# Shaping a minibinder against a MIP18 family-like protein

The target is a MIP18 family-like domain-containing protein from Alphaproteobacteria.

Target sequence: MMNKDTKTLYDFIPNYPKGSTKPFIVKSGSKNTFDKISICENDIISNLTNVYDPEIPVNIYDLGLIYDINISKGNNVFIKMSLTSPGCPVAGELPKQVADELTKIKNIGLIEVELVWDPPWTKERMSEDAKLALDI

Starting minibinder: SPSPEELEIMEAIEQYEGLANFYSQGAQDYIERGEAGSEEFRRWKEMAMYAIRMIEELKAMLQ

All structures and binding effects here are computed predictions that only experiments could confirm.

## Around the target's Trp117

Trial 1 puts isoleucine in place of the binder's Gln25 and valine in place of its Ala36, and the design ranks far worse than the start. Position 25, on the first helix, still rests against the target's Trp117, and position 36, in the loop, still meets the target's Phe12. Both new side chains branch close to the backbone and may fit awkwardly, but the unchanged contacts do not explain the drop.

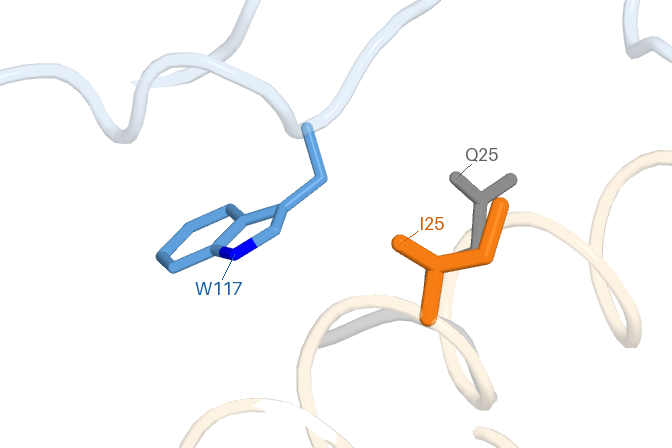
Isoleucine in place of Gln25 beside the target's Trp117, with the old side chain gray, the new one orange and the target blue. Throughout, dashed lines are the polar contacts of just the one model drawn; some don't hold up in repeat predictions, and the text doesn't count them.

In trial 2, lysine in place of Asp29 on the binder's first helix sends computed binding sharply down. Lysine lies against the target's Trp117, as aspartate does, but the binder's Gln25 loses touch with that ring, while its Lys45 picks up the target's Phe12. Reversing the charge may unsettle the packing around the tryptophan.

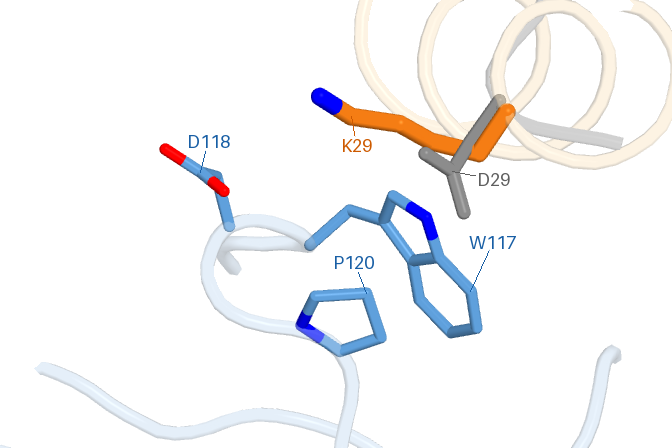
Lysine in place of Asp29, with the target's Trp117, Asp118 and Pro120.

Trial 3 combines phenylalanine in place of Trp44 with asparagine in place of Glu56, both on the binder's second helix, and ranks about level with the start. The smaller ring keeps the target's Trp117 but lets go of its Pro86. Glutamate's hydrogen bond to the target's Asn15 gives way to a glancing contact, so that bond appears to matter little.

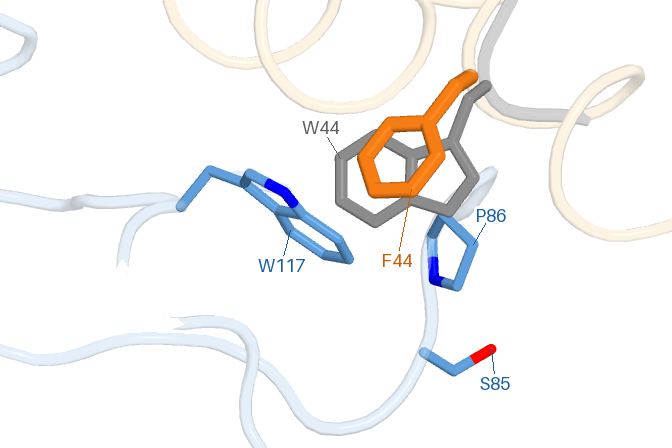
Phenylalanine in place of Trp44, near the target's Ser85, Pro86 and Trp117.

Trial 4 makes a single binder mutation, phenylalanine in place of Trp44, and predicted binding is essentially unchanged. This time the ring retains both Pro86 and Trp117 of the target, and the binder's Tyr30 and Arg43 reach the target's Trp117 and Gly87, respectively. A smaller aromatic seems sufficient here, though it brings no advantage. The starting design remains the running best.

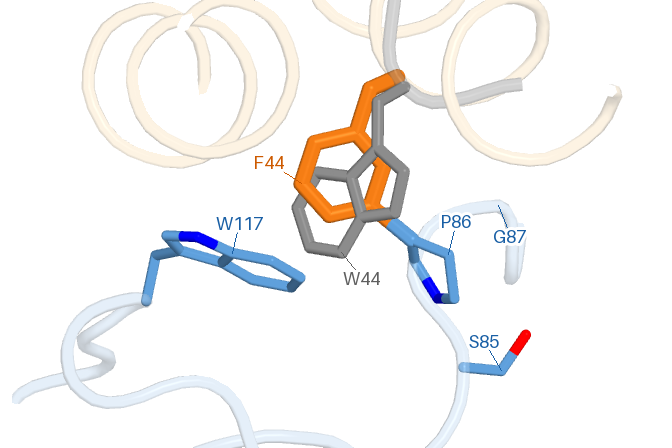
Phenylalanine in place of Trp44, among the target's Ser85, Pro86, Gly87 and Trp117.

## Along the binder's first helix

Trial 5 gives the binder histidine in place of Tyr23 and tyrosine in place of Arg33, and it ranks much worse. In the running best, Tyr23 sits against the target's Pro86 and Ala91, while Arg33 has no consistent partner on the target. The variant cannot be placed reliably, so its contacts are unknown. A smaller, more polar ring may suit that nonpolar patch poorly, but either mutation could be responsible.

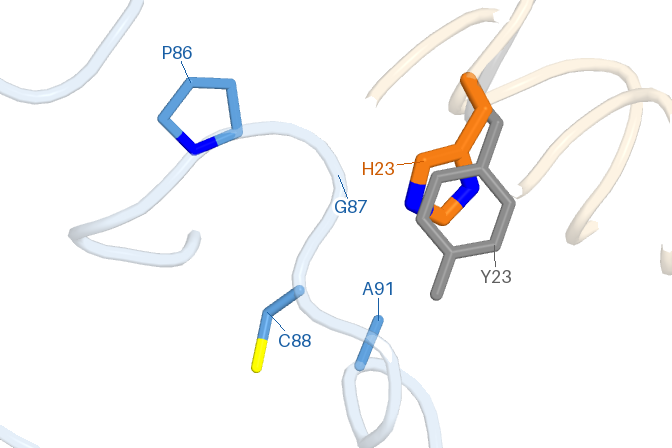
Histidine in place of Tyr23, with the target's Pro86, Gly87, Cys88 and Ala91.

With lysine in place of the binder's Phe22 and valine in place of its Ser24, trial 6 is predicted to diminish binding greatly. The original phenylalanine nestles among the target's Leu83, Leu115, Val116 and Trp117, and the serine touches the target's Tyr16. No trustworthy arrangement of the new complex emerges. Burying a charge in such an oily site is a likely cost, although the valine's share cannot be separated out.

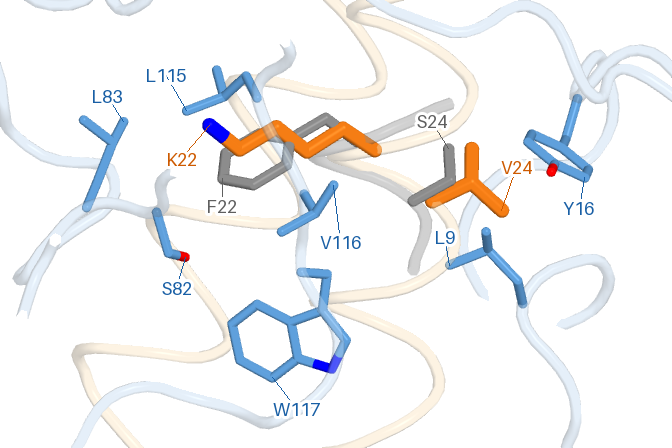
Lysine in place of Phe22 and valine in place of Ser24, overlaid on the earlier design's pose near the target's Tyr16, Leu83, Leu115, Val116 and Trp117.

Trial 7, valine in place of the binder's Gln15, ranks worse. Glutamine does two jobs, leaning on the target's Phe24 and hydrogen bonding to the backbone of Ile25 in the same target strand. Valine preserves the packing, but its side chain has no polar group to make the bond. That missing bond is the simplest reading of the loss.

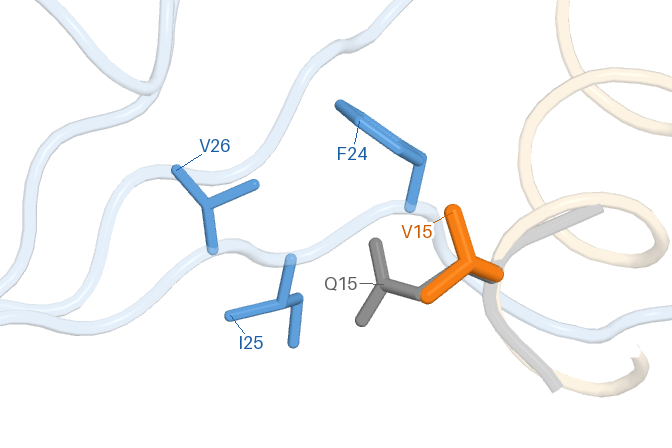
Valine in place of Gln15, alongside the target's Phe24, Ile25 and Val26.

Trial 8 sets aspartate in place of Gln15 and tyrosine in place of Leu19 in the binder, and computed binding falls steeply. Both original residues touch the target's Phe24, with glutamine also bonding to the strand's backbone. The variant's position is too uncertain to read contacts from. Aspartate is shorter and lacks glutamine's hydrogen bond donor, while tyrosine may crowd the space that leucine fills. Either could contribute.

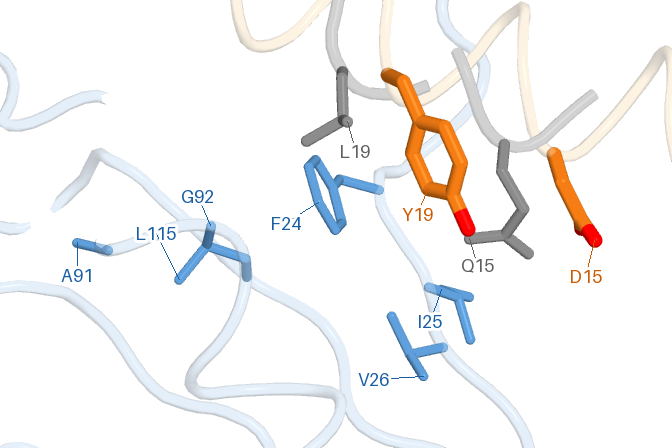
Aspartate in place of Gln15 and tyrosine in place of Leu19, with target residues including Phe24, Ile25, Ala91 and Leu115.

In trial 9, glutamine in place of the binder's Glu17 leaves the ranking about where it is. Either side chain lies along the target's Lys22, and the binder's Trp44 adds a contact with the target's Ser85. The negative charge looks dispensable when the side chain keeps its length. The mutation is not carried forward.

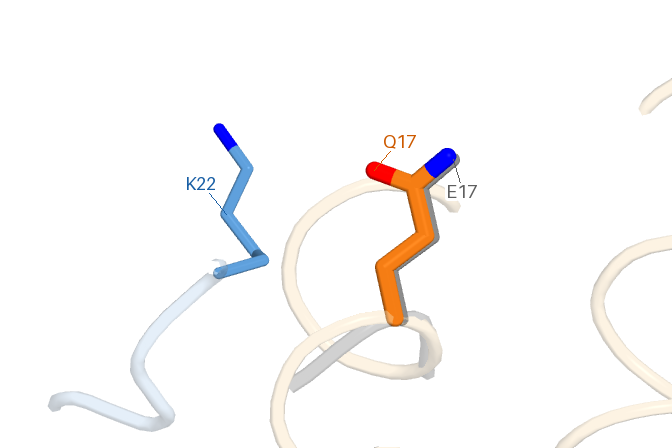
Glutamine in place of Glu17, next to the target's Lys22.

## The target's Phe12 patch and the rim of its Trp117

Trial 10 pairs aspartate in place of the binder's Glu17 with leucine in place of its Phe41, and ranks far worse. Aspartate still reaches the target's Lys22, but leucine, on the second helix, fails to hold phenylalanine's contact with the target's Phe12. The binder's Ala36 also parts from that ring, and its Ile52 from the target's Pro17. New contacts by the binder's Leu19, Ala20 and Lys45 apparently do not compensate. The lost aromatic pairing is a plausible cause, though the shorter acid is never tested alone.

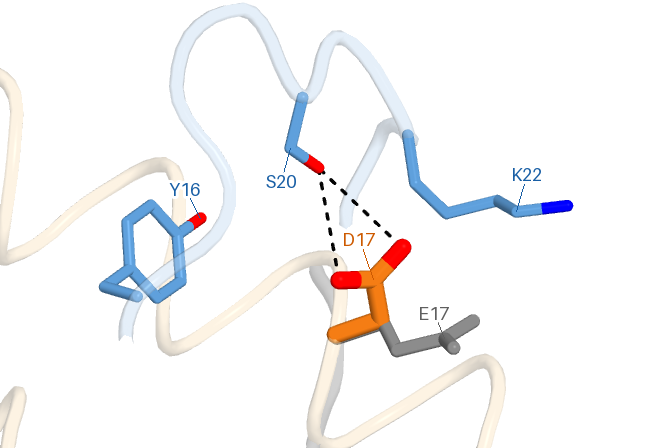
Aspartate in place of Glu17, with the target's Tyr16, Ser20 and Lys22.

Trial 11 introduces tyrosine in place of both Asp29 and Lys45 in the binder, and is predicted to boost binding. Tyr29 keeps the contact with the target's Trp117 and extends to its Pro120. Tyr45, on the second helix, keeps the target's Ile13, and adds both packing against its Phe12 and a hydrogen bond to that residue's backbone.

Elsewhere, the binder's Leu19 reaches the target's Ala91, and the binder's Arg43 touches the target's Pro86 and forms a salt bridge with its Glu55. Broad rings probably cover the two nonpolar patches better than charged side chains do, but the credit belongs to the pair. Both tyrosines enter the new running best.

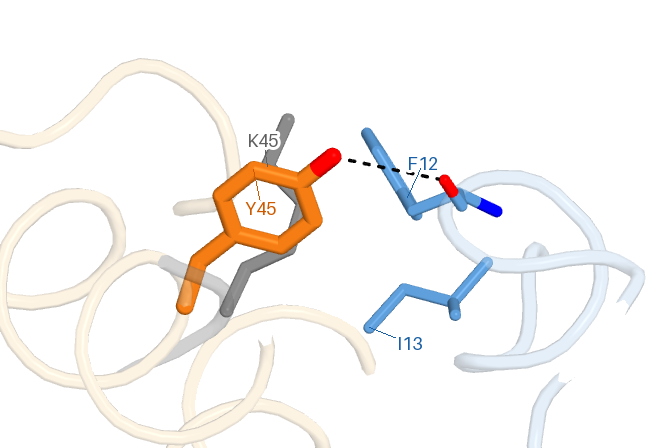
Tyrosine in place of Lys45, beside the target's Phe12 and Ile13.

Trial 12 adds alanine in place of Gly26 on the binder's first helix, and computed binding goes up. Glycine only grazes the target's Trp117, whereas alanine's methyl group settles against it. The methyl likely fills a small gap, and alanine's stronger preference for helices may also steady this stretch. Ala26 joins the two tyrosines in the running best.

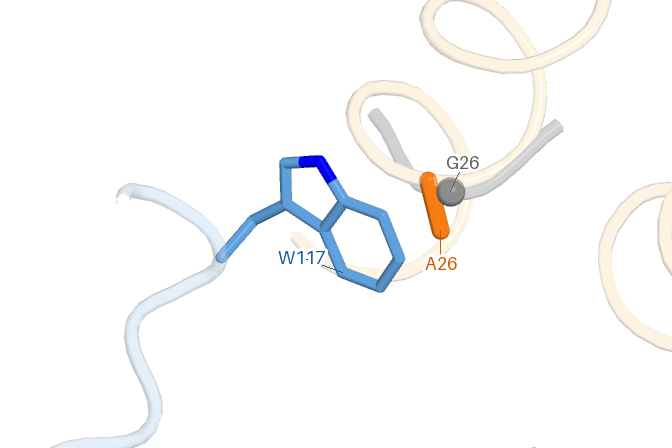
Alanine in place of Gly26, facing the target's Trp117.

## Between the target's Leu83, Pro86 and Trp117

In trial 13, the binder takes isoleucine in place of Phe22 and proline in place of Arg43, and ranks worse than the running best. Isoleucine holds the target's Leu115 and Val116 but misses its Leu83 and Trp117, although the binder's Tyr30 now touches that tryptophan. Proline stays against the target's Pro86 but gives up the salt bridge to its Glu55. Thinner packing, the lost charge pair and proline's tendency to disrupt helices are all possible causes.

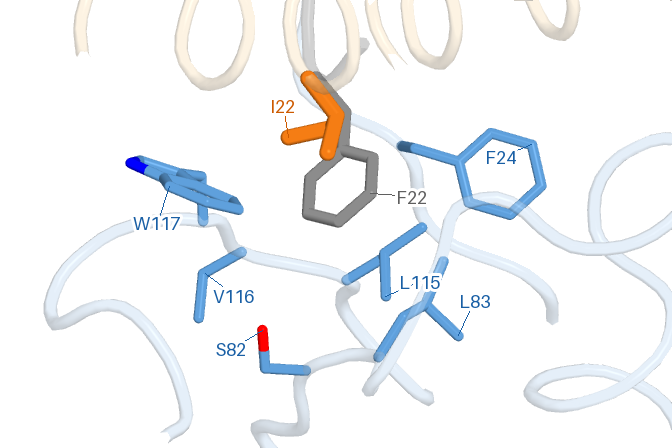
Isoleucine in place of Phe22, among target residues including Leu83, Leu115, Val116 and Trp117.

Lysine in place of the binder's Trp44, in trial 14, is predicted to diminish binding severely. In the running best, this tryptophan spans the target's Leu83, Ser85, Pro86 and Trp117, of which lysine keeps only Pro86 and Trp117. The binder's Arg43 also loses its salt bridge, and its Met47 leaves the target's Pro86. Since phenylalanine is tolerated here in the starting design, the site seems to want a flat, nonpolar face that a flexible, charged chain cannot supply.

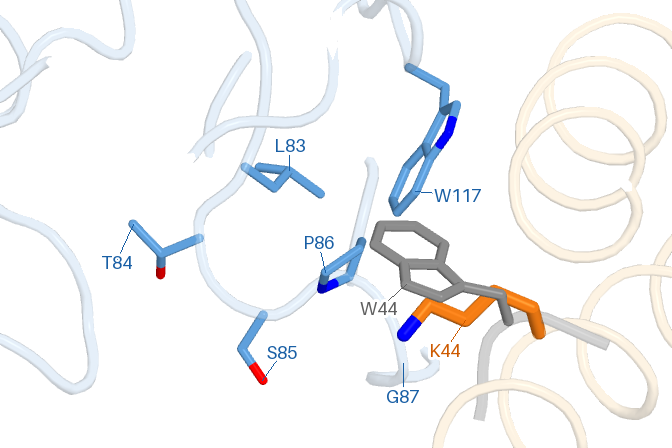
Lysine in place of Trp44, with the target's Leu83 through Gly87 and Trp117.

Trial 15 puts leucine in place of Ala26 and tyrosine in place of Ala27 on the binder's first helix, and the result ranks much worse. Beforehand, Ala26 sits against the target's Trp117 and Ala27 just brushes the target's Leu9. Afterward, the binder has no dependable placement. The larger side chains may hold the surfaces apart, since a gap that suits a methyl group need not admit more, but this trial cannot say which one is too big.

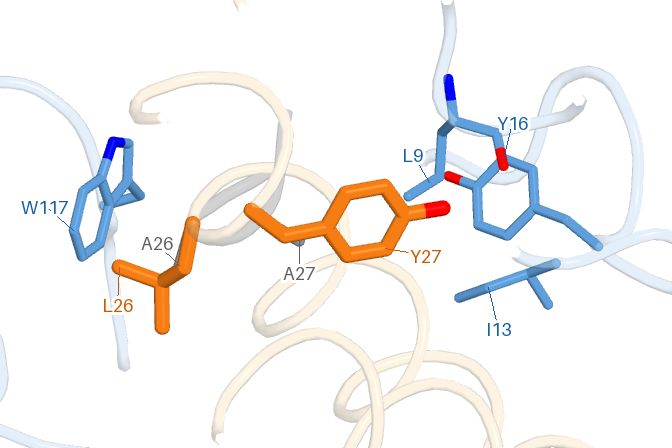
Leucine in place of Ala26 and tyrosine in place of Ala27, overlaid on the earlier design's pose with the target's Leu9, Ile13, Tyr16 and Trp117.

## The binder's second helix and its neighbors

Trial 16 has glutamine in place of the binder's Met47, and computed binding holds roughly steady. Methionine touches the target's Pro86 and Pro89, while glutamine reaches only Pro86. The contact with the second proline therefore appears to add little. The running best keeps its methionine.

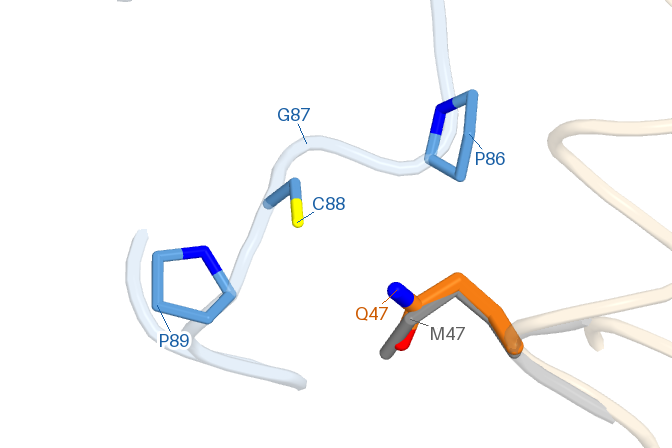
Glutamine in place of Met47, beside the target's Pro86, Gly87, Cys88 and Pro89.

Valine in place of the binder's Ile55 makes trial 17, which ranks about the same as the running best. Neither side chain has a lasting contact with the target, so trimming one carbon probably leaves the interface undisturbed. Isoleucine stays.

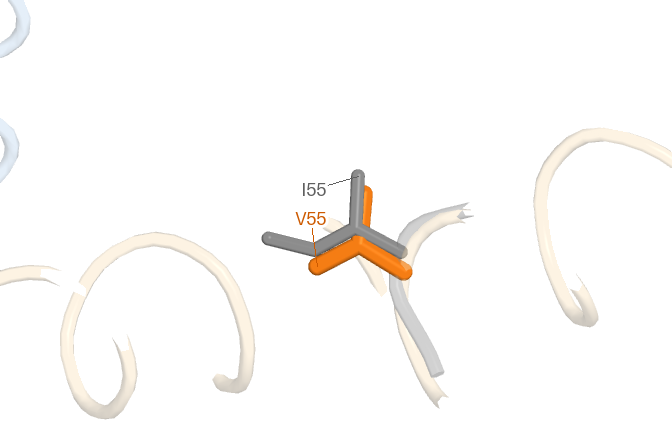
Valine in place of Ile55, with no target residue near enough to draw.

Trial 18 gives the binder leucine in place of Phe22 and tryptophan in place of Tyr45, and computed binding goes down. Leucine retains the target's Leu115, Val116 and Trp117 but loses its Leu83. Tryptophan reproduces tyrosine's contacts with the target's Phe12 and Ile13, backbone hydrogen bond included. The binder's Asn21 gains a hydrogen bond to the target's Tyr16 and the binder's Ser24 meets the target's Leu9, while the binder's Ile52 slips off the target's Ile13. As in trial 13, a less complete fit at position 22 is a reasonable suspect, but the companion mutation may also matter.

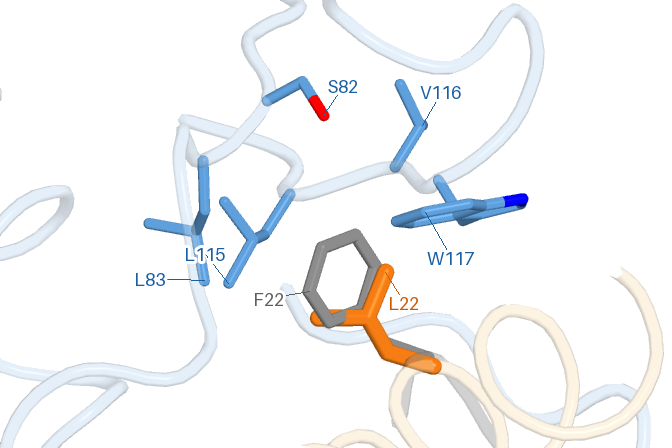
Leucine in place of Phe22, with the target's Ser82, Leu83, Leu115, Val116 and Trp117.

Trial 19, with lysine in place of the binder's Tyr29 and arginine in place of its Glu56, ranks far worse. In the running best, the tyrosine covers the target's Trp117 and Pro120, while the glutamate only skims the target's Asn15. The variant's modelled complex is too uncertain to interpret. Trial 2 points toward lysine at position 29 as a liability, though arginine could add to the cost.

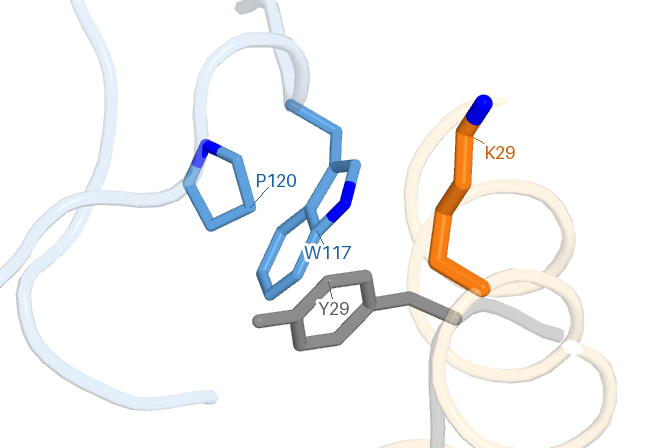
Lysine in place of Tyr29, near the target's Trp117 and Pro120.

## The whole interface

The overall best is the design from trial 12, carrying alanine in place of Gly26 and tyrosine in place of both Asp29 and Lys45. It ranks far better than the start, and its interface is predicted with confidence.

Final minibinder: SPSPEELEIMEAIEQYEGLANFYSQAAQYYIERGEAGSEEFRRWYEMAMYAIRMIEELKAMLQ

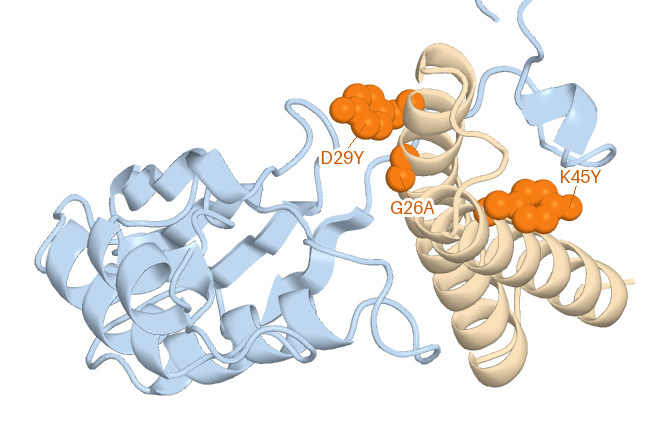
The whole final complex, with the target pale blue, the binder pale orange and the side chains that differ from the start as orange spheres.

The predictions favor a binder that surrounds the target's Trp117 with closely fitted, largely nonpolar side chains. Single mutations support a small alanine at binder position 26 and an aromatic ring at 44. Paired mutations suggest keeping the binder's Phe22, which reaches across to the target's Leu83, and its Tyr23, beside the target's Pro86. Tyrosines at binder positions 29 and 45 are favored together, extending coverage to the target's Pro120 and Phe12, and the binder's Phe41 seems worth keeping against that same phenylalanine. At binder position 15, the preference is for a side chain like glutamine, able to hydrogen bond to the target's strand backbone.

Binder positions 17, 47, 55 and 56 each accept a mild substitution with little computed effect. The predictions argue most clearly against lysine at 29 or 44 and, more tentatively, against giving up the ring at 22 or adding bulk at 26 and 27 together.